# Mutations of a minibinder against a glycoside hydrolase family 5 C-terminal domain-containing protein

The target was a glycoside hydrolase family 5 C-terminal domain-containing protein from Mycobacteriaceae.

Target sequence: MVYDPTQPPIGDNVNTANLETLAQPYPQVVAGTPNSWSFDNGVFQFSYSTEHADGTGAFAAGSQTTISVPTVEFPSGYQVTVTGGEVISAPNAPALIIASNAGATAVSVTVSPAATG

Starting 75-residue minibinder: QFYNFDFDVIEEKRLKDGMRMITIKHNGRKARIFLPKDFPKNPAYAYPFEGDVSPRMRPLYSYKELYDFLEEFQR

A model of the two together, with the target as the first chain:
């Protein structure tokens, strides 16, 4: 049996195609409340408010959001557009880290393939 | 759907592009599920949280994995 959806995906029950699905970019830790979230045509877009999810206040300026950006999805690297925050991770890092700007109520992040020809 | 389990849905919000954010609660524990409109073509993500700790999201790649998570959560 190559794949059985009633079994845990461990050992010999792992389909190779599922490894590519596991490598999608996603927000790992969010200093706020998600507003939009998509990965389409190689472009990851994510936005969040700086409010706590339960509405009891807001995350402080400089609070960090971590986004997994696997190199398999961006083999030539990536470029980032951010509003309301600042990229503080190294270029092309597999963990993209955004620090919110002072006074920001929302942060918007777009991760796209590096501009190559 | 989510109401077939022994937990409370305390928030349901539609994000941009049709992603659903569903917050569930059971025995003082909370979790948040981000469910895409084309699930399971794109994975869902479960974000169990307790207070102000920011645990890592858990990806869910099938309806079986989604329902397994929900079964675990209602325990």
């Amino acid at each position: 049996m190559v794949y059985d959806p009633t079994q845990p995906p461990i050992g010999d029950n792992v389909n190779t195609a599922n490894l590519e699905t596991l490598a999608q970019p996603y927000p790992q830790v969010v200093a706020g409340t998600p507003n939009s979230w998509s990965f389409d045509n190689g472009v990851f877009q994510f936005s969040y408010s700086t409010e706590h999810a339960d509405g009891t206040g807001a995350f402080a300026a400089g609070s960090q959001t971590t986004i997994s950006v696997p190199t398999v999805e961006f083999p030539s690297g990536y470029q980032v557009t951010v509003t309301g925050g600042e990229v503080i991770s190294a270029p092309n890092a597999p963990a993209l880290i955004i620090a919110s700007n002072a006074g920001a109520t929302a942060v918007s992040v777009t991760v796209s393939p590096a501009a190559t020809g | 759907q989510f109401y077939n389990f022994d937990f409370d849905v305390i928030e349901e919000k539609r994000l941009k592009d049709g992603m659903r954010m569903i917050t569930i609660k059971h025995n003082g524990r909370k979790a948040r599920i981000f469910l895409p409109k084309d699930f399971p073509k794109n994975p869902a993500y479960a974000y169990p949280f307790e207070g102000d700790v920011s645990p890592r999201m858990r990806p869910l790649y099938s309806y079986k994995e989604l329902y397994d998570f929900l079964e675990e959560f209602q325990r």

All structures and mutational effects were computed predictions, and none was measured in the laboratory.

## K16R/E65A

The starting binder was the initial template, the best design so far from which each mutant was made. Its K16 grazed target S36 and W37, while helical E65 made no steady contact. Predicted binding of K16R/E65A versus the template was equivalent, and the mutations were not kept. Binder R16 settled against target S36, and binder D17 and R32 gained hydrogen bonds to target S38 and A53, without evident benefit.

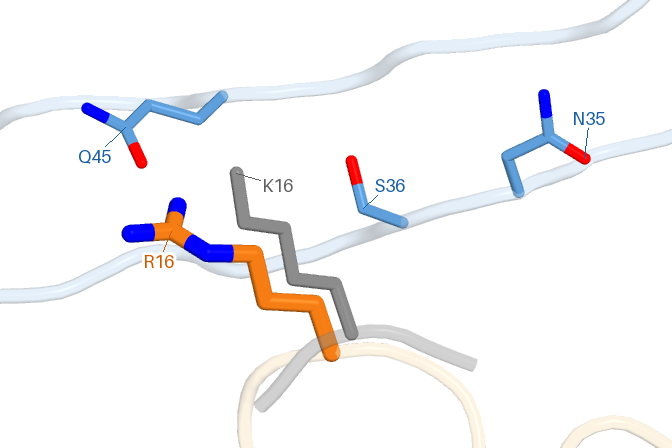
K16R near target N35, S36 and Q45, with the old side chain gray, the new one orange and target residues blue. Throughout, dashed lines are the polar contacts of just the one model drawn; the text goes by what most predictions agree on, which may be fewer bonds.

## M57K/Y61F

Binder loop residue M57 lay against target Y26, P27 and W37, and binder Y61 against target L22. Next to the template, M57K/Y61F was predicted to bind far worse. No reliable complex emerged. A charge in that largely nonpolar patch was a plausible cause, although Y61F was not tested separately.

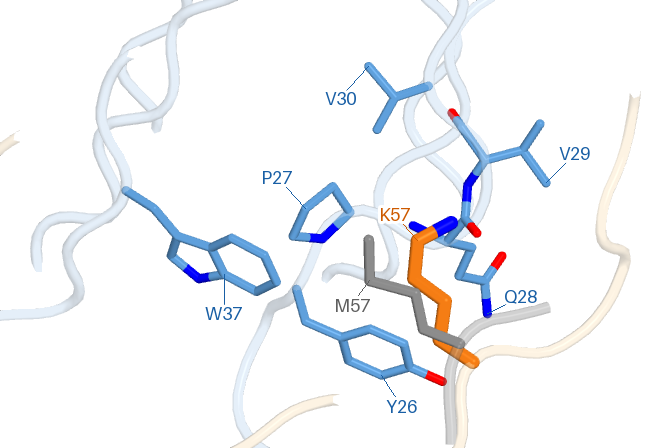
M57K laid onto the earlier pose, near target Y26, P27 and W37.

## S54K/R56V

Binder loop residues S54 and R56 only brushed target V29 and Q28, respectively. S54K/R56V was predicted to be favorable for binding and became the template. K54 stretched across target V29, V30, A31 and F59 and hydrogen-bonded to the backbone of target Q64, while V56 met target V29. Binder R32 also gained a hydrogen bond to the target A53 backbone. Lysine probably suited the site because its long carbon chain can cover nonpolar surface while its amine reaches a carbonyl, but either mutation could have supplied the gain.

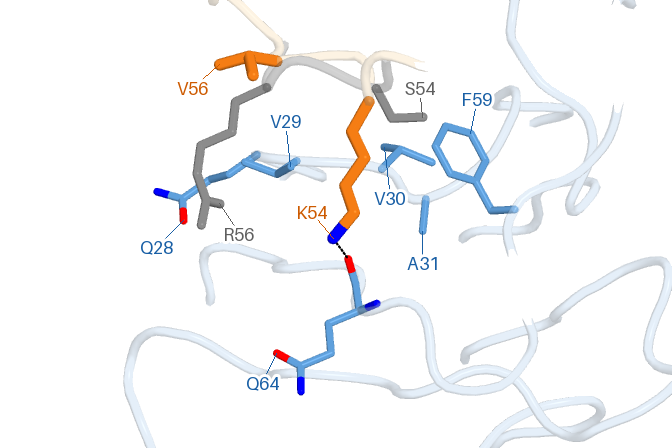
S54K/R56V near target V29, V30, A31, F59 and Q64, with the old binder laid onto the new pose.

## P40K/Y45S

Binder P40 skimmed target T21, and strand residue Y45 rested on target Y26 and W37. In the P40K/Y45S mutant, the modelled interaction was preserved, and the template stood. The pose shifted: K40 made no steady contact, S45 retained only target W37, and binder N42 lost its hydrogen bond to target Q24. A ring at position 45 thus appeared dispensable here.

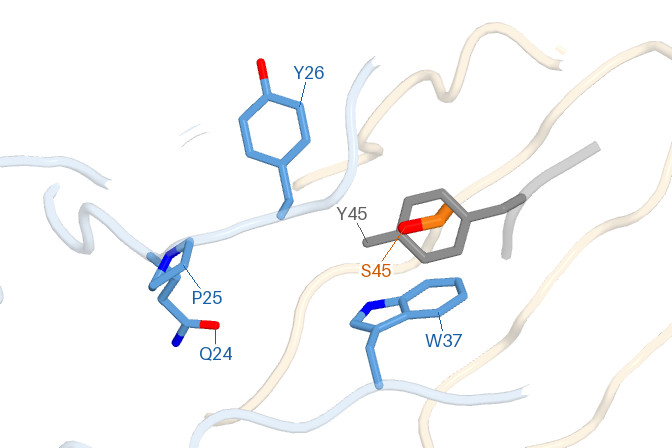
Y45S beside target Q24, P25, Y26 and W37.

## D52T

Binder loop residue D52 leaned on target H52. Computed binding of D52T matched that of the template, which was retained. Threonine kept that contact, suggesting that it required no negative charge. Binder F49 and G51 lost their contacts with target D54 at no apparent cost.

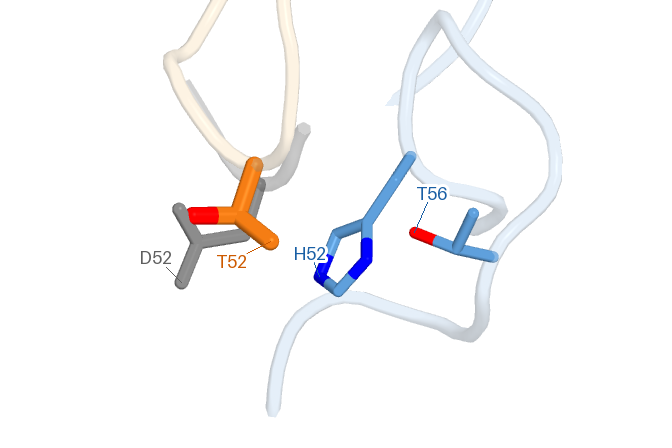
D52T beside target H52 and T56.

## M57L

Binder M57 touched target P27, Q28 and W37, sharing a backbone hydrogen bond with Q28. Next to the template, M57L was predicted to bind far better, and it was carried forward. L57 kept the hydrogen bond and the packing against target P27 and W37, and binder P55 now met target G32. The shorter, branched and less flexible leucine may have seated the loop more snugly.

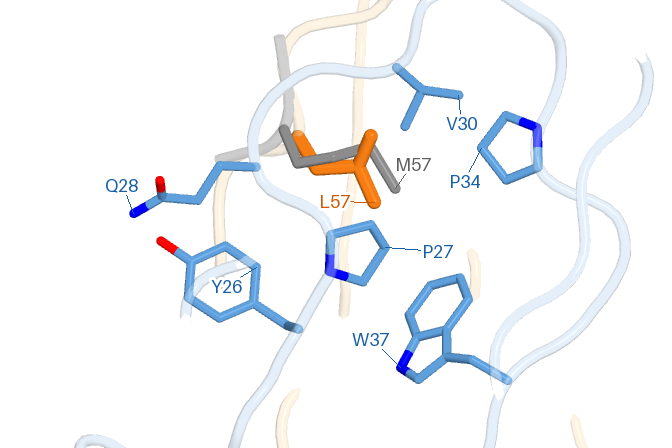
M57L among target P27, Q28, P34 and W37.

## Y45D/Y47L

Binder Y45 contacted target Y26 and W37, while Y47, on the same binder strand, covered target P34. Y45D/Y47L was predicted to be highly unfavorable for binding, and the mutant could not be placed with confidence. A carboxylate beside aromatic rings, the loss of the ring at position 47, or both may have been responsible.

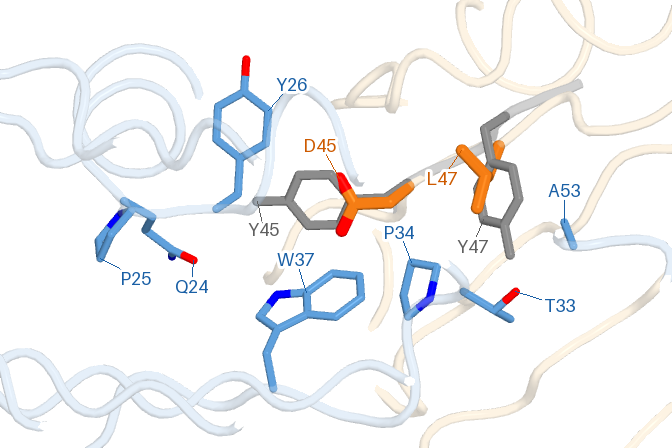
Y45D/Y47L laid onto the earlier pose, near target Y26, P34 and W37.

## Y47S

Binder Y47 lay against target P34. In the Y47S mutant, the predicted interaction was weakened. Serine made no lasting contact and the pose shifted, bringing binder M19 onto target W37 but separating binder F49 and G51 from target D54, and binder P55 from target G32. Aromatic rings pack well on proline, and this pairing probably helped to position the adjoining loop.

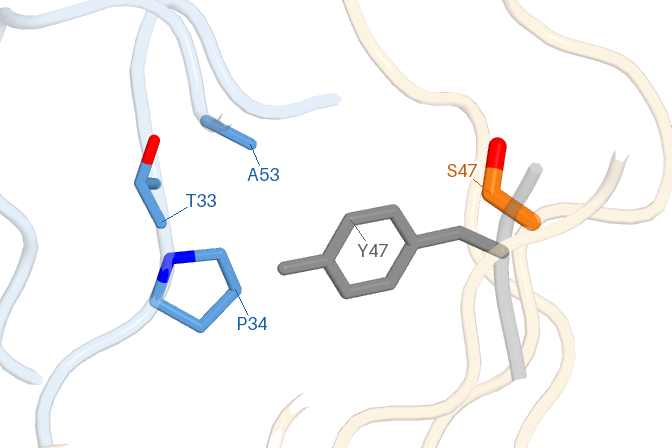
Y47S near target T33, P34 and A53.

## Y47M/P55I

Binder Y47 touched target P34, while loop residue P55 rested on target G32 and shared a backbone hydrogen bond with target V30. Predicted binding of Y47M/P55I versus the template was much weaker. M47 still reached target P34, and I55 kept the hydrogen bond but left target G32. These small changes hardly explained the loss, although proline's rigidity may have mattered.

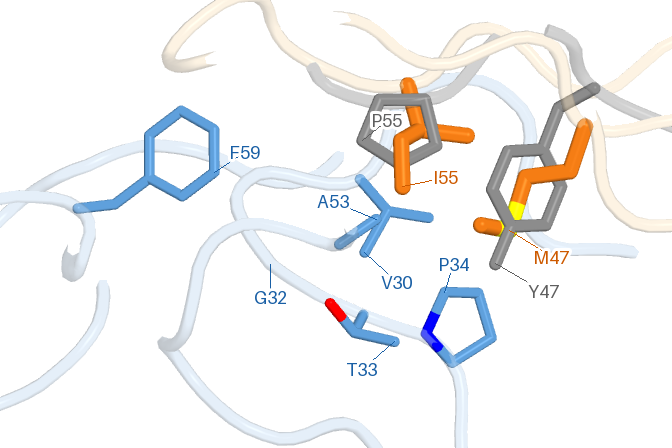
Y47M/P55I near target V30, G32 and P34.

## P59I

Binder strand residue P59 sat against target Y26. Compared with the template, P59I was expected to bind worse. Isoleucine kept that contact, and binder Y45 and L57 gained a hydrogen bond to target W37 and packing against target P34, respectively. However, binder N42 and P55 parted from target Q24 and G32, suggesting that the proline shaped the interface beyond its own site.

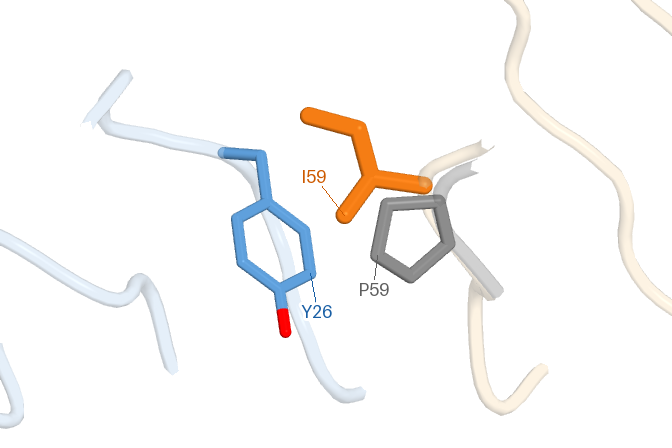
P59I beside target Y26.

## K54W/P55V

Binder K54 spanned target V29, V30, A31, F59 and Q64, and binder P55 engaged target V30 and G32. K54W/P55V was computed to be very unfavorable for binding. In a shifted pose, both new residues merely grazed the target, without the former hydrogen bonds, and the loop released target H52 and D54. A bulky indole, a more flexible backbone, or both probably unseated it.

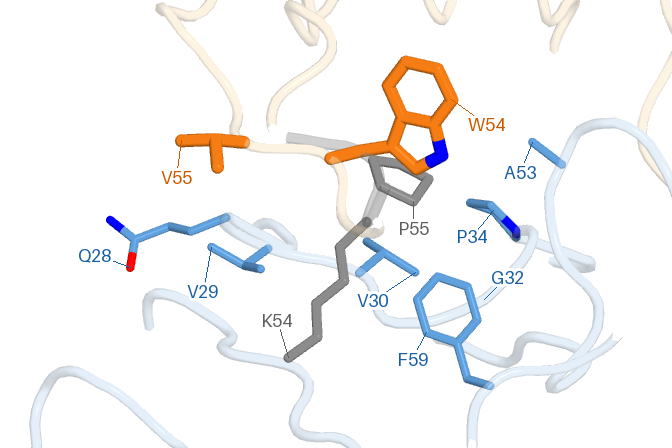
K54W/P55V near target Q28, V29, V30, G32 and F59.

## Y45F/Y47D

Binder Y45 rested on target Y26 and W37, and binder Y47 on target P34. In the Y45F/Y47D mutant, the predicted interaction was preserved, leaving the template unchanged. D47 had no steady partner, but in a shifted pose F45 added target P27, and binder M19, R32 and F34 gained packing against target W37, A53 and T33, respectively. These contacts may have offset the loss of the Y47 ring, which had been costly in Y47S.

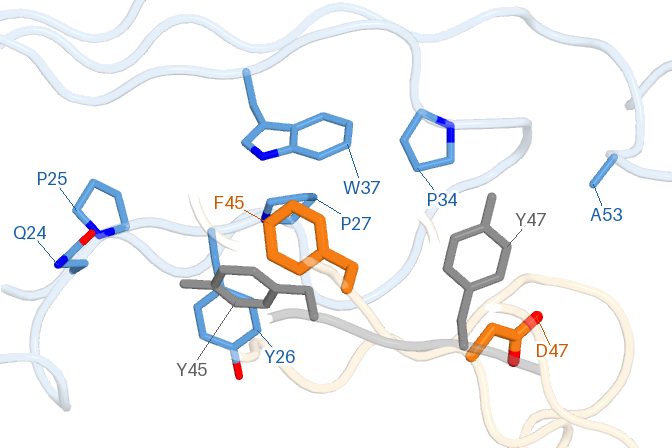
Y45F/Y47D near target Y26, P27, P34 and W37.

## Y45M/K54D

Binder Y45 met target Y26 and W37, while binder K54 crossed the patch around target V29 to reach the backbone of target Q64. Modelled binding of Y45M/K54D versus the template was far weaker, with no dependable pose. Because position 45 had tolerated serine and phenylalanine, K54D was the likelier cause, though unproven. Aspartate is short and cannot donate a side-chain hydrogen bond to a carbonyl.

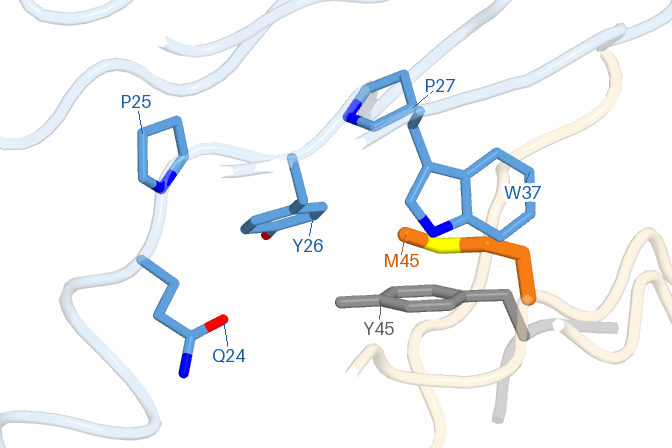
Y45M beside target Y26, P27 and W37.

## R32E/Y63D

Binder strand residue R32 lightly touched target T33 and A53, and helical Y63 had no steady target contact. Next to the template, R32E/Y63D was predicted to bind much worse. No credible complex was obtained. Glutamate may have been repelled by nearby target D54, or Y63D may have destabilized the binder's helix.

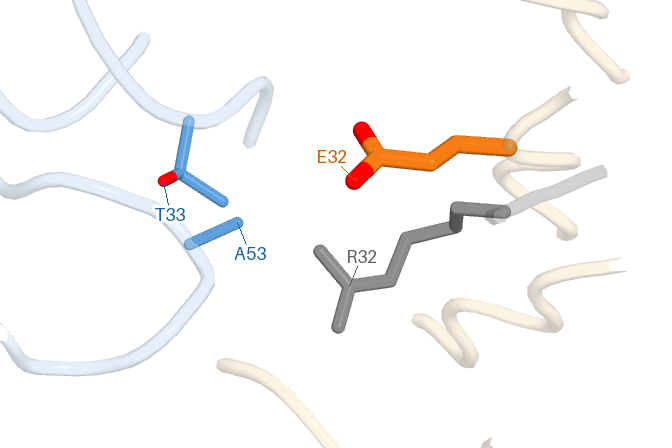
R32E beside target T33 and A53.

## F34L/K41R

Binder strand residue F34 contacted target P34 and W37, and binder K41 brushed target T21. F34L/K41R was predicted to be neutral for binding and was not adopted. L34 kept only target W37, and the R41 backbone hydrogen-bonded to target T21. Binder L57 picked up target P34, perhaps compensating for the smaller side chain.

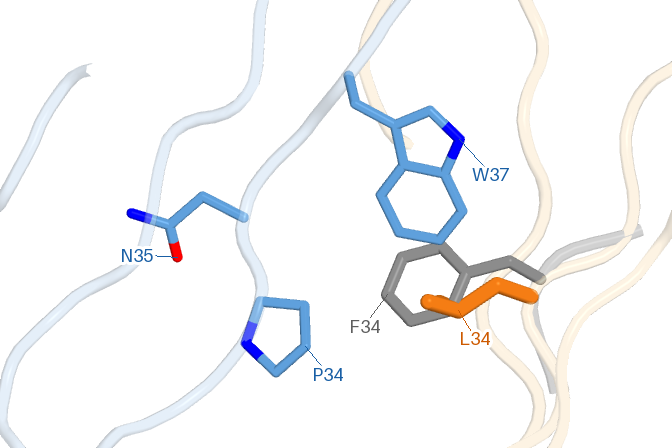
F34L near target P34, N35 and W37.

## E50Q/F69W

Binder loop residue E50 grazed target D54, while helical F69 made no lasting target contact. In the E50Q/F69W mutant, the predicted interaction was strengthened, and it became the template. The contacts were essentially unchanged and did not explain the gain. Removing a negative charge near target D54 may have eased repulsion, or W69 may have acted through the binder's fold.

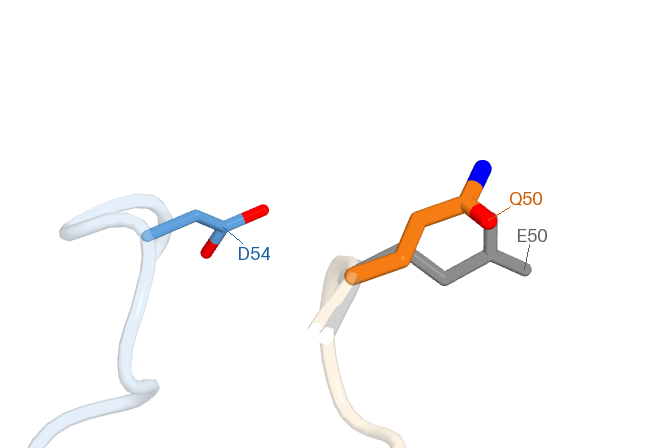
E50Q beside target D54.

## L57M

Binder L57 nestled against target P27, P34 and W37 and shared a backbone hydrogen bond with target Q28. Predicted binding of L57M versus the template was far weaker. Methionine kept all these contacts and even added packing against target Q28. The reversion mirrored M57L, suggesting that shape or rigidity mattered more than the number of neighbors.

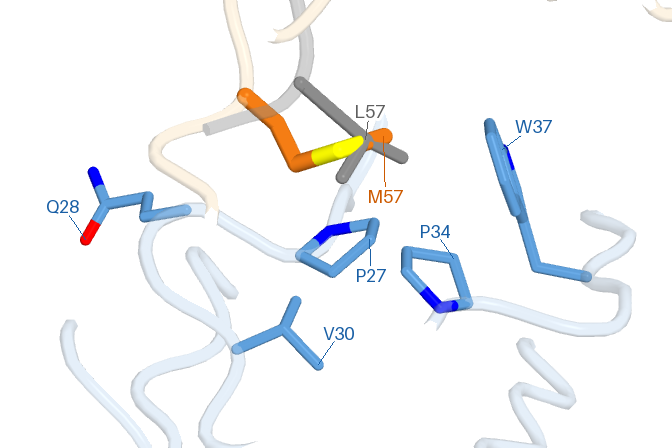
L57M among target P27, Q28, P34 and W37.

## The best design and what the predictions favored

The best design carried E50Q/S54K/R56V/M57L/F69W and was predicted to bind far better than the starting binder, with a confidently modelled interface.

Final sequence: QFYNFDFDVIEEKRLKDGMRMITIKHNGRKARIFLPKDFPKNPAYAYPFQGDVKPVLRPLYSYKELYDWLEEFQR

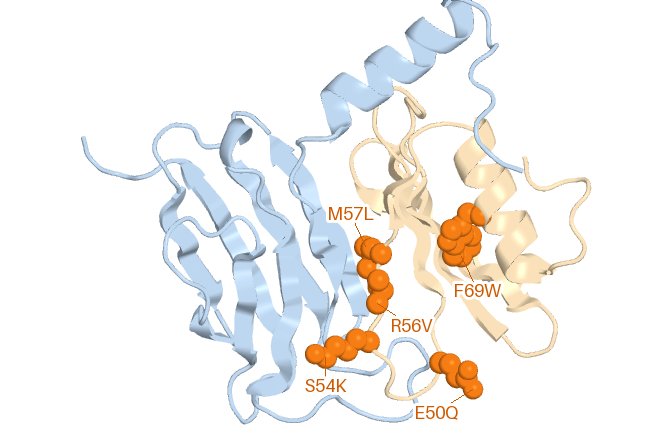
The final complex, with the target pale blue, the binder pale orange and side chains differing from the start as orange spheres.

The predictions favored a binder loop laid along target P27 to G32, with backbone hydrogen bonds from binder positions 55 and 57 to target V30 and Q28. The clearest preference was for leucine over methionine at binder 57, against target P27, P34 and W37. Lysine at 54, combining nonpolar reach with a hydrogen-bonding tip, was favored together with valine at 56, as was uncharged glutamine at 50 together with tryptophan at 69.

They also favored retaining binder P59 against target Y26, probably binder P55, and binder Y47 over target P34, although that ring was dispensable alongside Y45F. Binder positions 34, 45 and 52 tolerated some substitutions. Disfavored changes included lysine at 57, tryptophan at 54 and acidic residues at 32, 45, 54 or 63, although each was tested only within a double mutant.